Student: The target is a Suppressor of forked domain-containing protein from Mesangiospermae: MLNYVGNDVASGPVWMEYIAFLKSMPVMTPQEESHRMTTIRKVYQKAILVPTSHVEQLWKDYDNFENSVSRTLAKGLLSEYQPKFNSAKAVYRERKKYIDDIDWNMLATPSTGSYKKSNSVWHGKDF

The starting nanobody, numbered sequentially along its chain, is: QVQLQESGGGLVQPGGSLRLSCAASGTNLGLNLVGWYRQAPGKERELVASIFFDGDTVYAESVEGRFTISRDNVKNTLYLQMNSLKPEDTAMYYCRDFFHDSWGQGTQVTVSS

Predicted complex (target, then binder):
Amino acid sequence: MLNYVGNDVASGPVWMEYIAFLKSMPVMTPQEESHRMTTIRKVYQKAILVPTSHVEQLWKDYDNFENSVSRTLAKGLLSEYQPKFNSAKAVYRERKKYIDDIDWNMLATPSTGSYKKSNSVWHGKDF
Amino acid sequence: QVQLQESGGGLVQPGGSLRLSCAASGTNLGLNLVGWYRQAPGKERELVASIFFDGDTVYAESVEGRFTISRDNVKNTLYLQMNSLKPEDTAMYYCRDFFHDSWGQGTQVTVSS
């Protein structure tokens, strides 16, 4: 439960970076390549269920991945995961409205630190 | 500030076992994506194993079935149990916290007869 809530919105870049590492690793044999492809699928299928700001980009990347691996199987796999992705996307949009209200109150750091830069973020109610 | 400290490396014979530990401060390993990387001389750093927020794990093909990643949330410590060690497992092993993009200083594992 806590792992769900604590990491959902902020974890998008982590998913993308982890997948990028998997894709960049050198593989020497067909067995290693097959294992890497299976692992990448497993990770994409986790990432598209998490309601992050990157969930739509991760879905597009997953779609491209499955079509590059096996066009024969891609249609079935994407059909299976489409509703689960849509659910995660909807949850993100609901949470973004709430999070934007909370983040409005963050203060600038006086030194070299990170100032929350944008006050122009629209609240998600308009969606 | 996140600090990661690896330990448990050493010299071991082929077929032997070692257990690596990564003690963490400044982060909660139970809420992060964390893992082990290794780097042999003259090679690029490679992913060995990771453990996700939900406890699910990923292994490199070369170590699957021989290595086990785990964590102890009370001690805030990540482990790598390494069994059936081979000379090609010889490397510097690093702990990584992906959320904070943090690395430990590494612990040397040498598998040699």
């Amino acid at each position: 439960m806590l792992n769900y809530v604590g990491n959902d919105v902020a974890s998008g870049p982590v998913w993308m970076e982890y997948i990028a590492f998997l894709k960049s690793m050198p593989v020497m044999t067909p067995q290693e390549e097959s294992h890497r492809m299976t692992t990448i699928r497993k990770v994409y299928q986790k990432a598209i269920l998490v309601p992050t700001s990157h969930v739509e980009q991760l879905w597009k990347d997953y779609d491209n991945f499955e079509n590059s691996v096996s066009r024969t199987l891609a249609k079935g796999l994407l059909s299976e995961y489409q509703p689960k992705f849509n659910s995660a996307k909807a949850v993100y949009r609901e949470r973004k409205k709430y999070i934007d209200d909370i983040d409005w109150n963050m203060l600038a750091t006086p030194s070299t630190g990170s100032y929350k830069k944008s006050n122009s973020v629209w609240h998600g109610k308009d969606f | 500030q996140v600090q990661l400290q690896e330990s448990g490396g050493g010299l071991v014979q082929p077929g032997g076992s070692l257990r690596l530990s990564c003690a963490a401060s400044g982060t909660n390993l139970g809420l992060n994506l964390v893992g082990w990387y290794r780097q042999a001389p003259g090679k690029e750093r490679e992913l060995v194993a990771s453990i996700f927020f939900d406890g699910d794990t990923v292994y490199a093909e070369s170590v699957e079935g021989r290595f086990t990643i785990s964590r102890d949330n009370v001690k805030n410590t990540l482990y790598l149990q390494m069994n059936s060690l081979k000379p090609e497992d010889t490397a510097m092993y690093y702990c990584r916290d992906f959320f904070h993009d943090s690395w430990g200083q590494g612990t040397q594992v040498t598998v040699s007869s």

Tutor: All structures and outcomes here are computed predictions, not measurements.

Student: Up, down or flat: what does F52→V/D101→N do to predicted binding?

Tutor: Down. In the starting design, our reference, F52 in CDR2 rests against the target's W15, Y18 and K46, while D101 in CDR3 sits near the like-charged E17. The candidate has no reliable pose. Losing the ring may outweigh any relief from repulsion, but the mutations aren't separated.

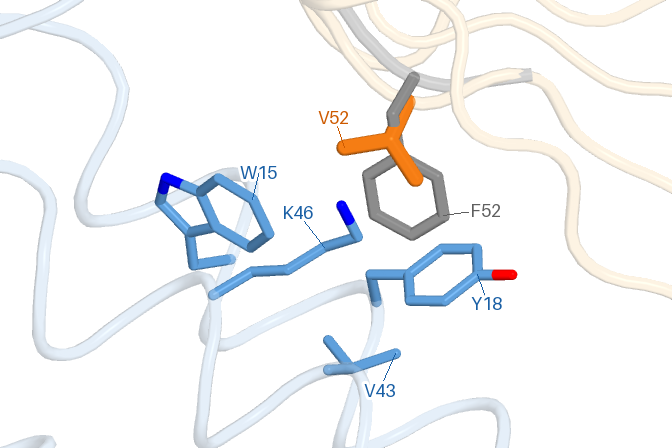
F52→V on the reference pose near target W15, Y18, V43 and K46, with the old side chain gray, the new one orange and target residues blue. Here and below, any dashes link polar atoms that lie close in one sampled model; the text counts only contacts that most of the models share.

Student: Is it correct that D54→E outperforms the reference in predicted binding?

Tutor: Incorrect; it underperforms. D54 in CDR2 forms a salt bridge with the target's K46. Glutamate keeps the charge, yet the complex can't be placed confidently, suggesting that side-chain length matters too.

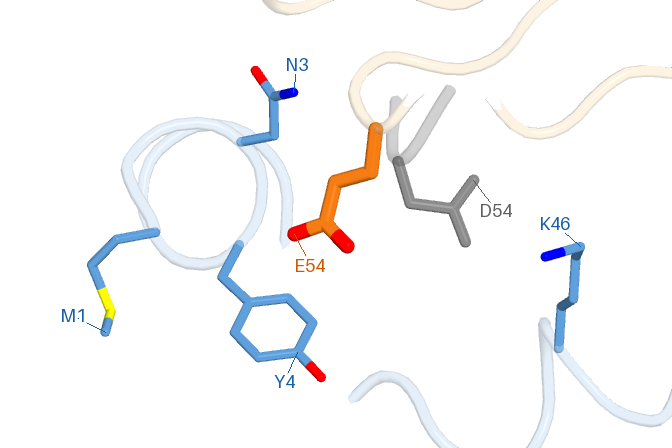
D54→E on the reference pose, with target M1, N3, Y4 and K46.

Student: Is D56→R/F99→I predicted to bind more strongly?

Tutor: No, weaker, with an uncertain pose. The binder's D56 pairs with target K42 and K46, and F99 in CDR3 touches A10. Arginine would probably repel those lysines, though the isoleucine may also contribute.

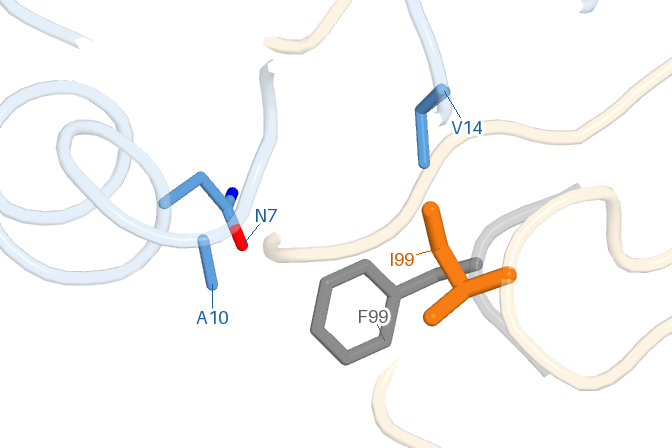
F99→I on the reference pose, with target N7, A10 and V14.

Student: Which way does N32→S/S50→D move predicted binding?

Tutor: Up, by a lot, and this becomes the reference. Position 32 in CDR1 has no consistent contact before or after. In CDR2, D50 lies against the target's Y18 and hydrogen-bonds to it as serine did; a carboxylate may be a better partner for the tyrosine hydroxyl.

Around target E17, the binder gains packing from F98 and loses both R96's salt bridge and D101's unfavorable approach. Its L47 also leaves Y18. Neither mutation can be credited alone.

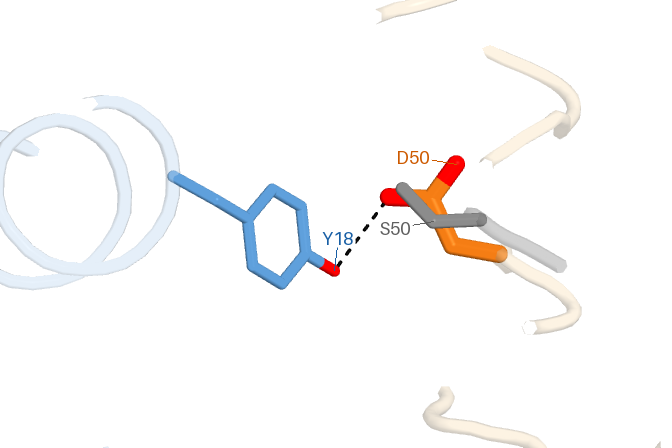
S50→D beside target Y18.

Student: Does V58→L outperform that new reference in the predictions?

Tutor: No, it underperforms. V58 in CDR2 sits against target T39 and K42. Leucine keeps both and reaches Y18, so the contacts don't explain the loss. Perhaps the compact valine simply fits better.

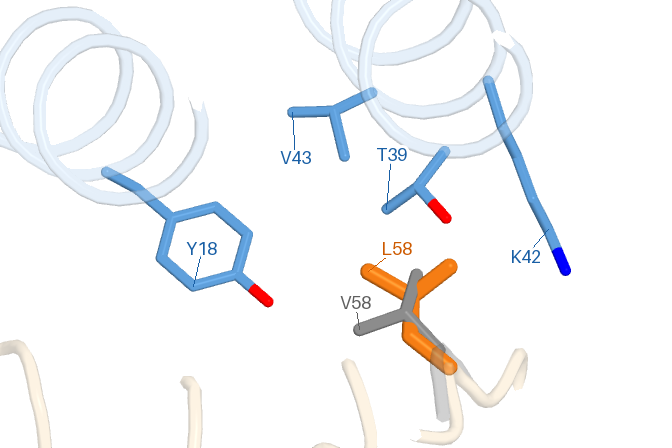
V58→L among target Y18, T39, K42 and V43.

Student: Is V58→P/Y59→R expected to be a stronger binder?

Tutor: No, much weaker, and no dependable pose emerges. V58's packing is at stake, along with a hydrogen bond from the backbone of neighboring Y59 to the target's H35. Proline could distort this stretch of CDR2, but arginine may share the blame.

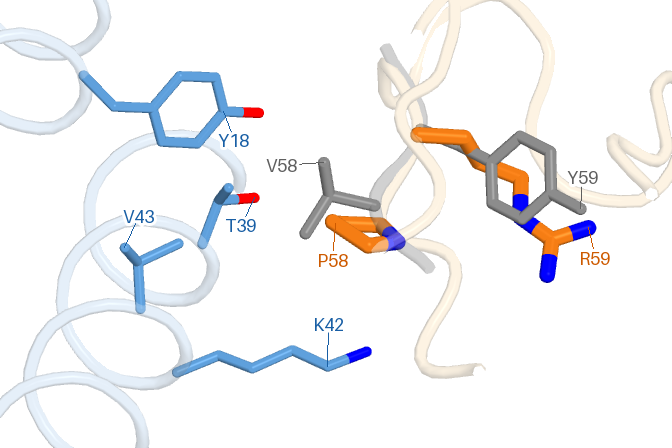
V58→P/Y59→R on the reference pose, with target Y18, T39, K42 and V43.

Student: Up, down or flat for predicted binding with F53→Y/H100→Y?

Tutor: Up, and both mutations carry forward. Y53 in CDR2 leans on target W15 as phenylalanine did, while position 100 in CDR3 makes no lasting contact with either side chain. The pose shifts, and framework L47 gains the target's M25. That repositioning may help, but the contacts don't show which mutation causes it.

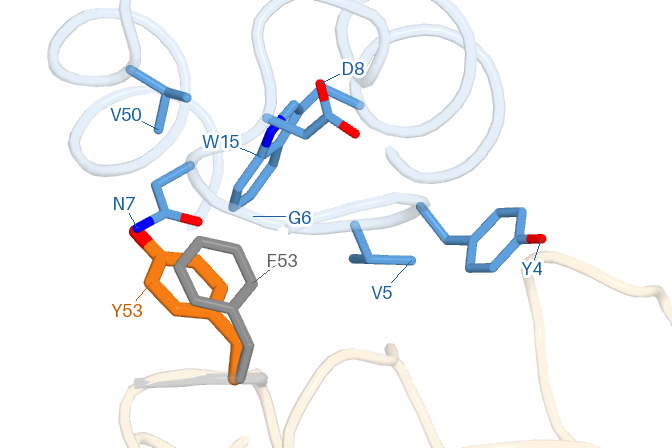
F53→Y near target W15, V50 and the stretch from Y4 to D8.

Student: Is it correct to expect L33→F/T57→S to outperform the reference?

Tutor: Incorrect; it is predicted to fall far short. L33 in CDR1 nestles against target Y18, and T57 in CDR2 hydrogen-bonds to K42 through its backbone. The candidate's placement is uncertain. Serine could keep a backbone bond, so I suspect the bulkier phenylalanine.

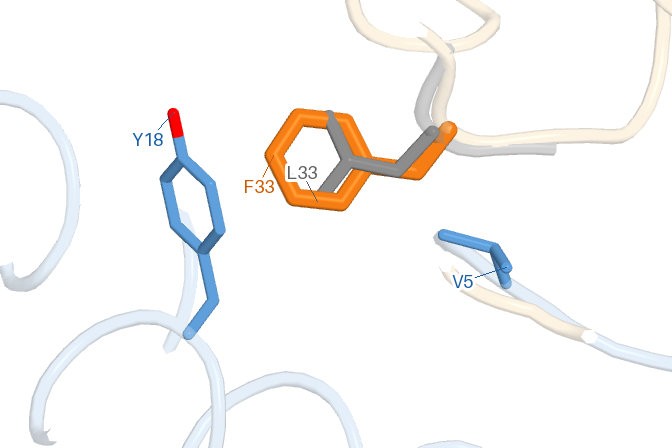
L33→F on the reference pose, with target V5 and Y18.

Student: Is L31→Y a stronger binder in the predictions?

Tutor: No, about equivalent, so the reference stays. L31 in CDR1 contacts the target's L2, whereas tyrosine only grazes N3, V5 and G6. This loop-facing position seems to have some latitude.

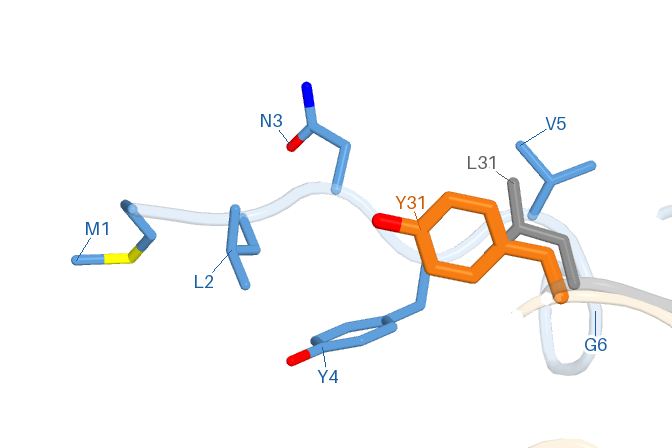
L31→Y beside target residues M1 through G6.

Student: How does D56→N affect predicted binding?

Tutor: It goes sharply down, with no trustworthy pose. Asparagine is about the size of aspartate but neutral, so it cannot form D56's salt bridges to target K42 and K46. The negative charge appears essential, which also fits the arginine candidate.

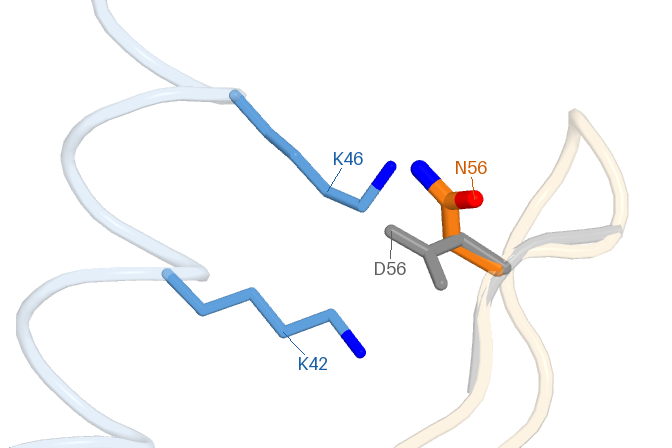
D56→N on the reference pose, with target K42 and K46.

Student: Does T57→S alone outperform the reference computationally?

Tutor: No, performance is on par, and it isn't kept. The pose shifts, but the backbone hydrogen bond to target K42 survives, so threonine's methyl seems dispensable. That points further toward L33→F as the trouble in the earlier pair.

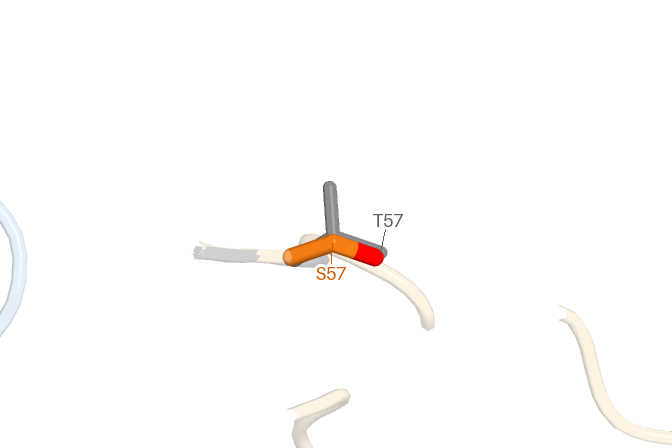
T57→S, with no target residue close enough to be drawn.

Student: Is F99→V predicted to be a stronger binder?

Tutor: Yes, stronger, and it becomes the reference. Both side chains at this CDR3 position meet the target's V14, while the neighboring F98 gives up its own V14 contact. A smaller hydrophobic group may let the loop settle more easily, though no new contact explains the gain. The earlier isoleucine came with D56→R, so it says little about size here.

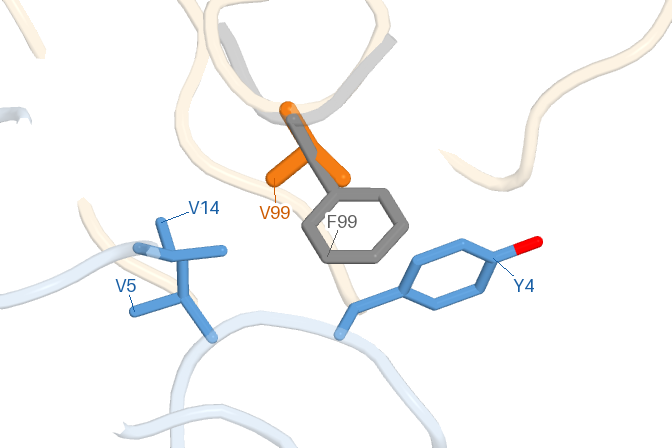
F99→V near target Y4, V5 and V14.

Student: Up, down or flat: what is predicted for L33→F/Y53→F?

Tutor: Down. F33 keeps target Y18 and adds V14, while F53 keeps W15 and adds S11. The binder's V58 picks up K42, and its F98 trades F21 for V14. The ring at 33 may be nudging CDR3 away from a better fit, but this pair can't establish that.

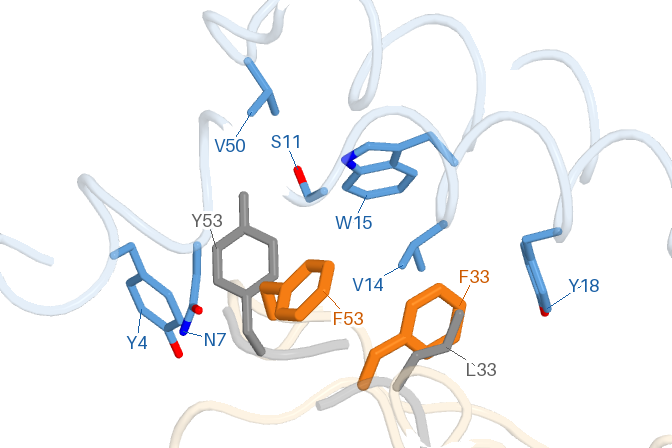
L33→F/Y53→F with target residues including S11, V14, W15 and Y18.

Student: Is it correct that L31→P/L33→F beats the reference in modelled binding?

Tutor: Incorrect; it underperforms by a wide margin. L31 now rests on the target's Y4, but proline merely brushes N7. F33 touches W15 as well as Y18. Lost packing, a stiffer CDR1 and crowding could each contribute.

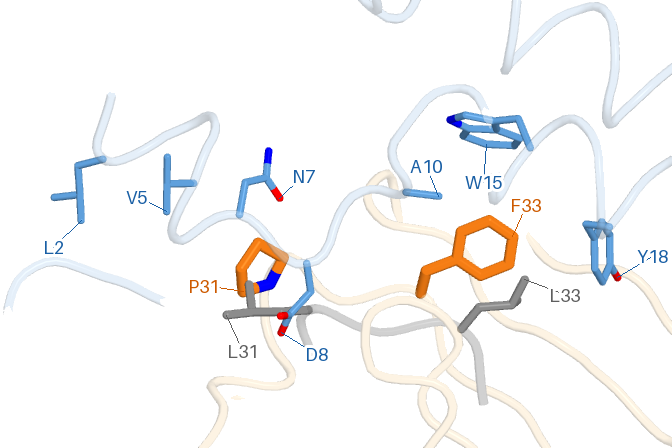
L31→P/L33→F with target residues including N7, W15 and Y18.

Student: Is L33→F by itself expected to bind more strongly?

Tutor: No, much weaker. Leucine contacts target Y18, while phenylalanine spreads across V14, W15 and Y18. This mutation is enough for a large predicted loss, and every candidate carrying it has fallen behind. The ring is probably too bulky to seat well against this helix, despite touching more of it.

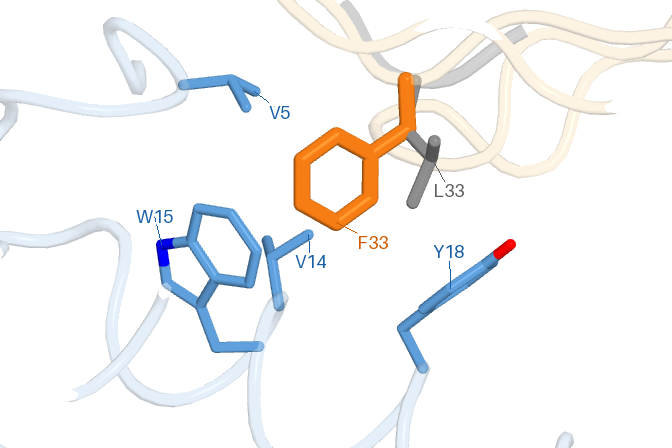
L33→F beside target V5, V14, W15 and Y18.

Student: And Y53→F alone: is predicted binding up, down or flat?

Tutor: Flat, so tyrosine stays. Phenylalanine doesn't hold a consistent contact with target W15 here, yet little changes. The hydroxyl seems unimportant in this background, hinting that H100→Y mattered in the earlier gain, although it is never tested alone.

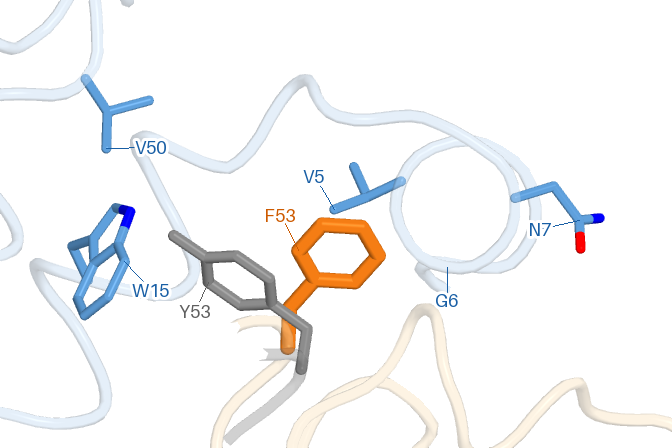
Y53→F near target V5, G6, N7, W15 and V50.

Student: Would Y53→F/T57→S be expected to outperform the reference?

Tutor: No, it is on par and isn't carried forward. F53 touches target V14 as well as W15, S57 retains the backbone bond to K42, and the binder's V58 also reaches K42. Two individually tolerated mutations remain tolerated together, with no clear benefit from the added contacts.

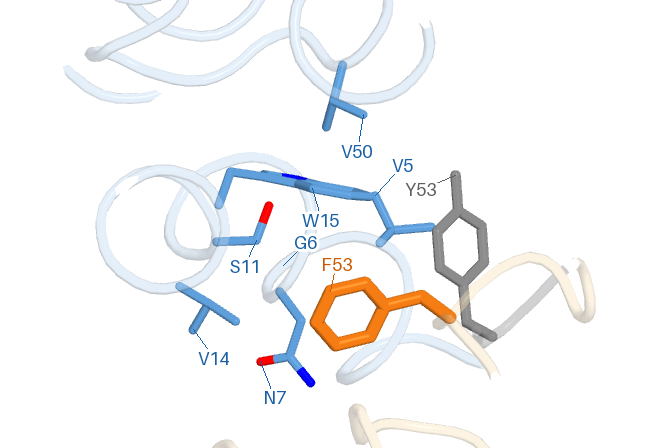
Y53→F with target residues including S11, V14 and W15.

Student: Is Y53→F/V58→G a stronger binder by prediction?

Tutor: No, far weaker, and its pose is unresolved. In the reference, Y53 meets target W15 and V58 meets T39. Since Y53→F alone is neutral, glycine is the likely cause: it removes the side chain lying against T39 and may loosen the surrounding backbone.

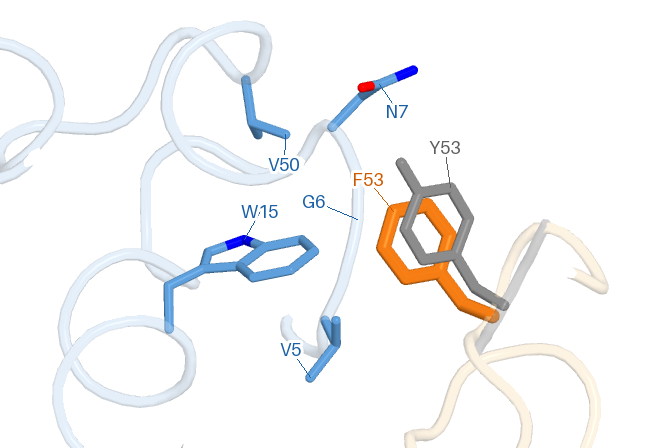
Y53→F on the reference pose, with target V5, G6, N7, W15 and V50.

Student: Which way does predicted binding go with L31→F/F52→G?

Tutor: Steeply down, without a convincing pose. L31 contacts the target's Y4, while F52 fills the space among W15, Y18, V43 and K46. Glycine would leave that space empty. An aromatic at 31 was tolerated earlier, so losing F52 is the likelier explanation, though neither mutation is isolated.

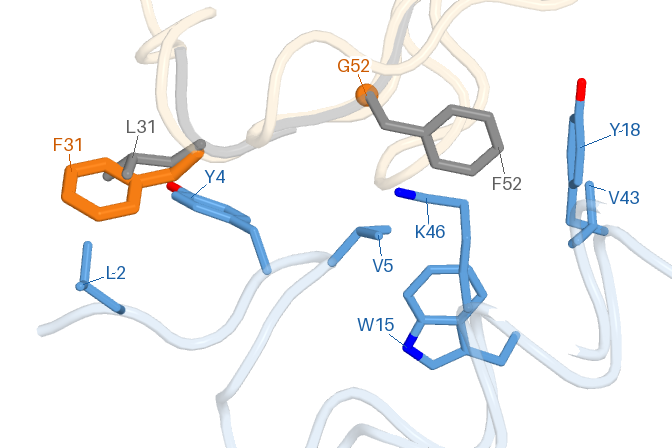
L31→F/F52→G on the reference pose, with target residues including Y4, W15, Y18, V43 and K46.

Student: Which design comes out best overall?

Tutor: The one carrying N32→S/S50→D/F53→Y/F99→V/H100→Y. It has a confidently modelled interface and is predicted to bind far better than the start: QVQLQESGGGLVQPGGSLRLSCAASGTNLGLSLVGWYRQAPGKERELVADIFYDGDTVYAESVEGRFTISRDNVKNTLYLQMNSLKPEDTAMYYCRDFVYDSWGQGTQVTVSS

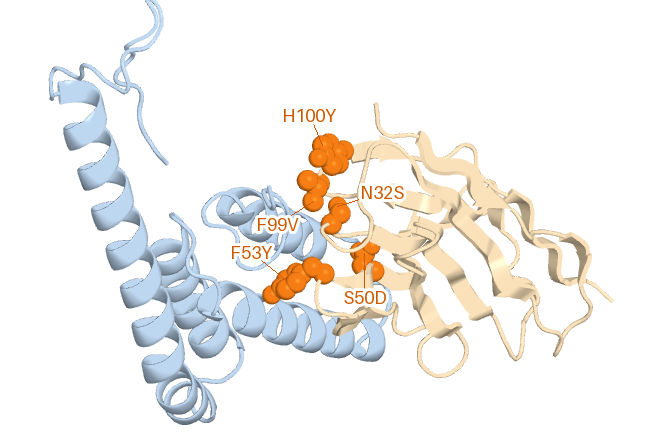
The final complex, with the target pale blue, the binder pale orange and side chains that differ from the start as orange spheres.

Student: What does this target want from a binder?

Tutor: The predictions favor closely fitted packing around its W15, Y18 and F21. On the binder, that means an aromatic at 52, leucine at 33 and F98 against Y18 and F21, with framework Y37 and L47 also covering F21. D50 hydrogen-bonds to Y18, and valine is preferred over phenylalanine at 99, opposite V14. S32 and Y100 accompany predicted gains without steady contacts of their own.

Along the target's helix from H35 to K46, they favor short acidic side chains at binder positions 54 and 56 facing the lysines, and valine at 58 against T39. The backbone at 57 and 59 bonds to K42 and H35. There is some freedom elsewhere: leucine or tyrosine at 31, either ring tried at 53, and threonine or serine at 57.

They argue against phenylalanine at 33, a longer acid at 54, loss of charge at 56 and leucine at 58. From paired mutations, they also caution against shrinking F52 or putting glycine or proline at 58. Against this target, they favor side chains that match in size and charge over those that simply reach more residues.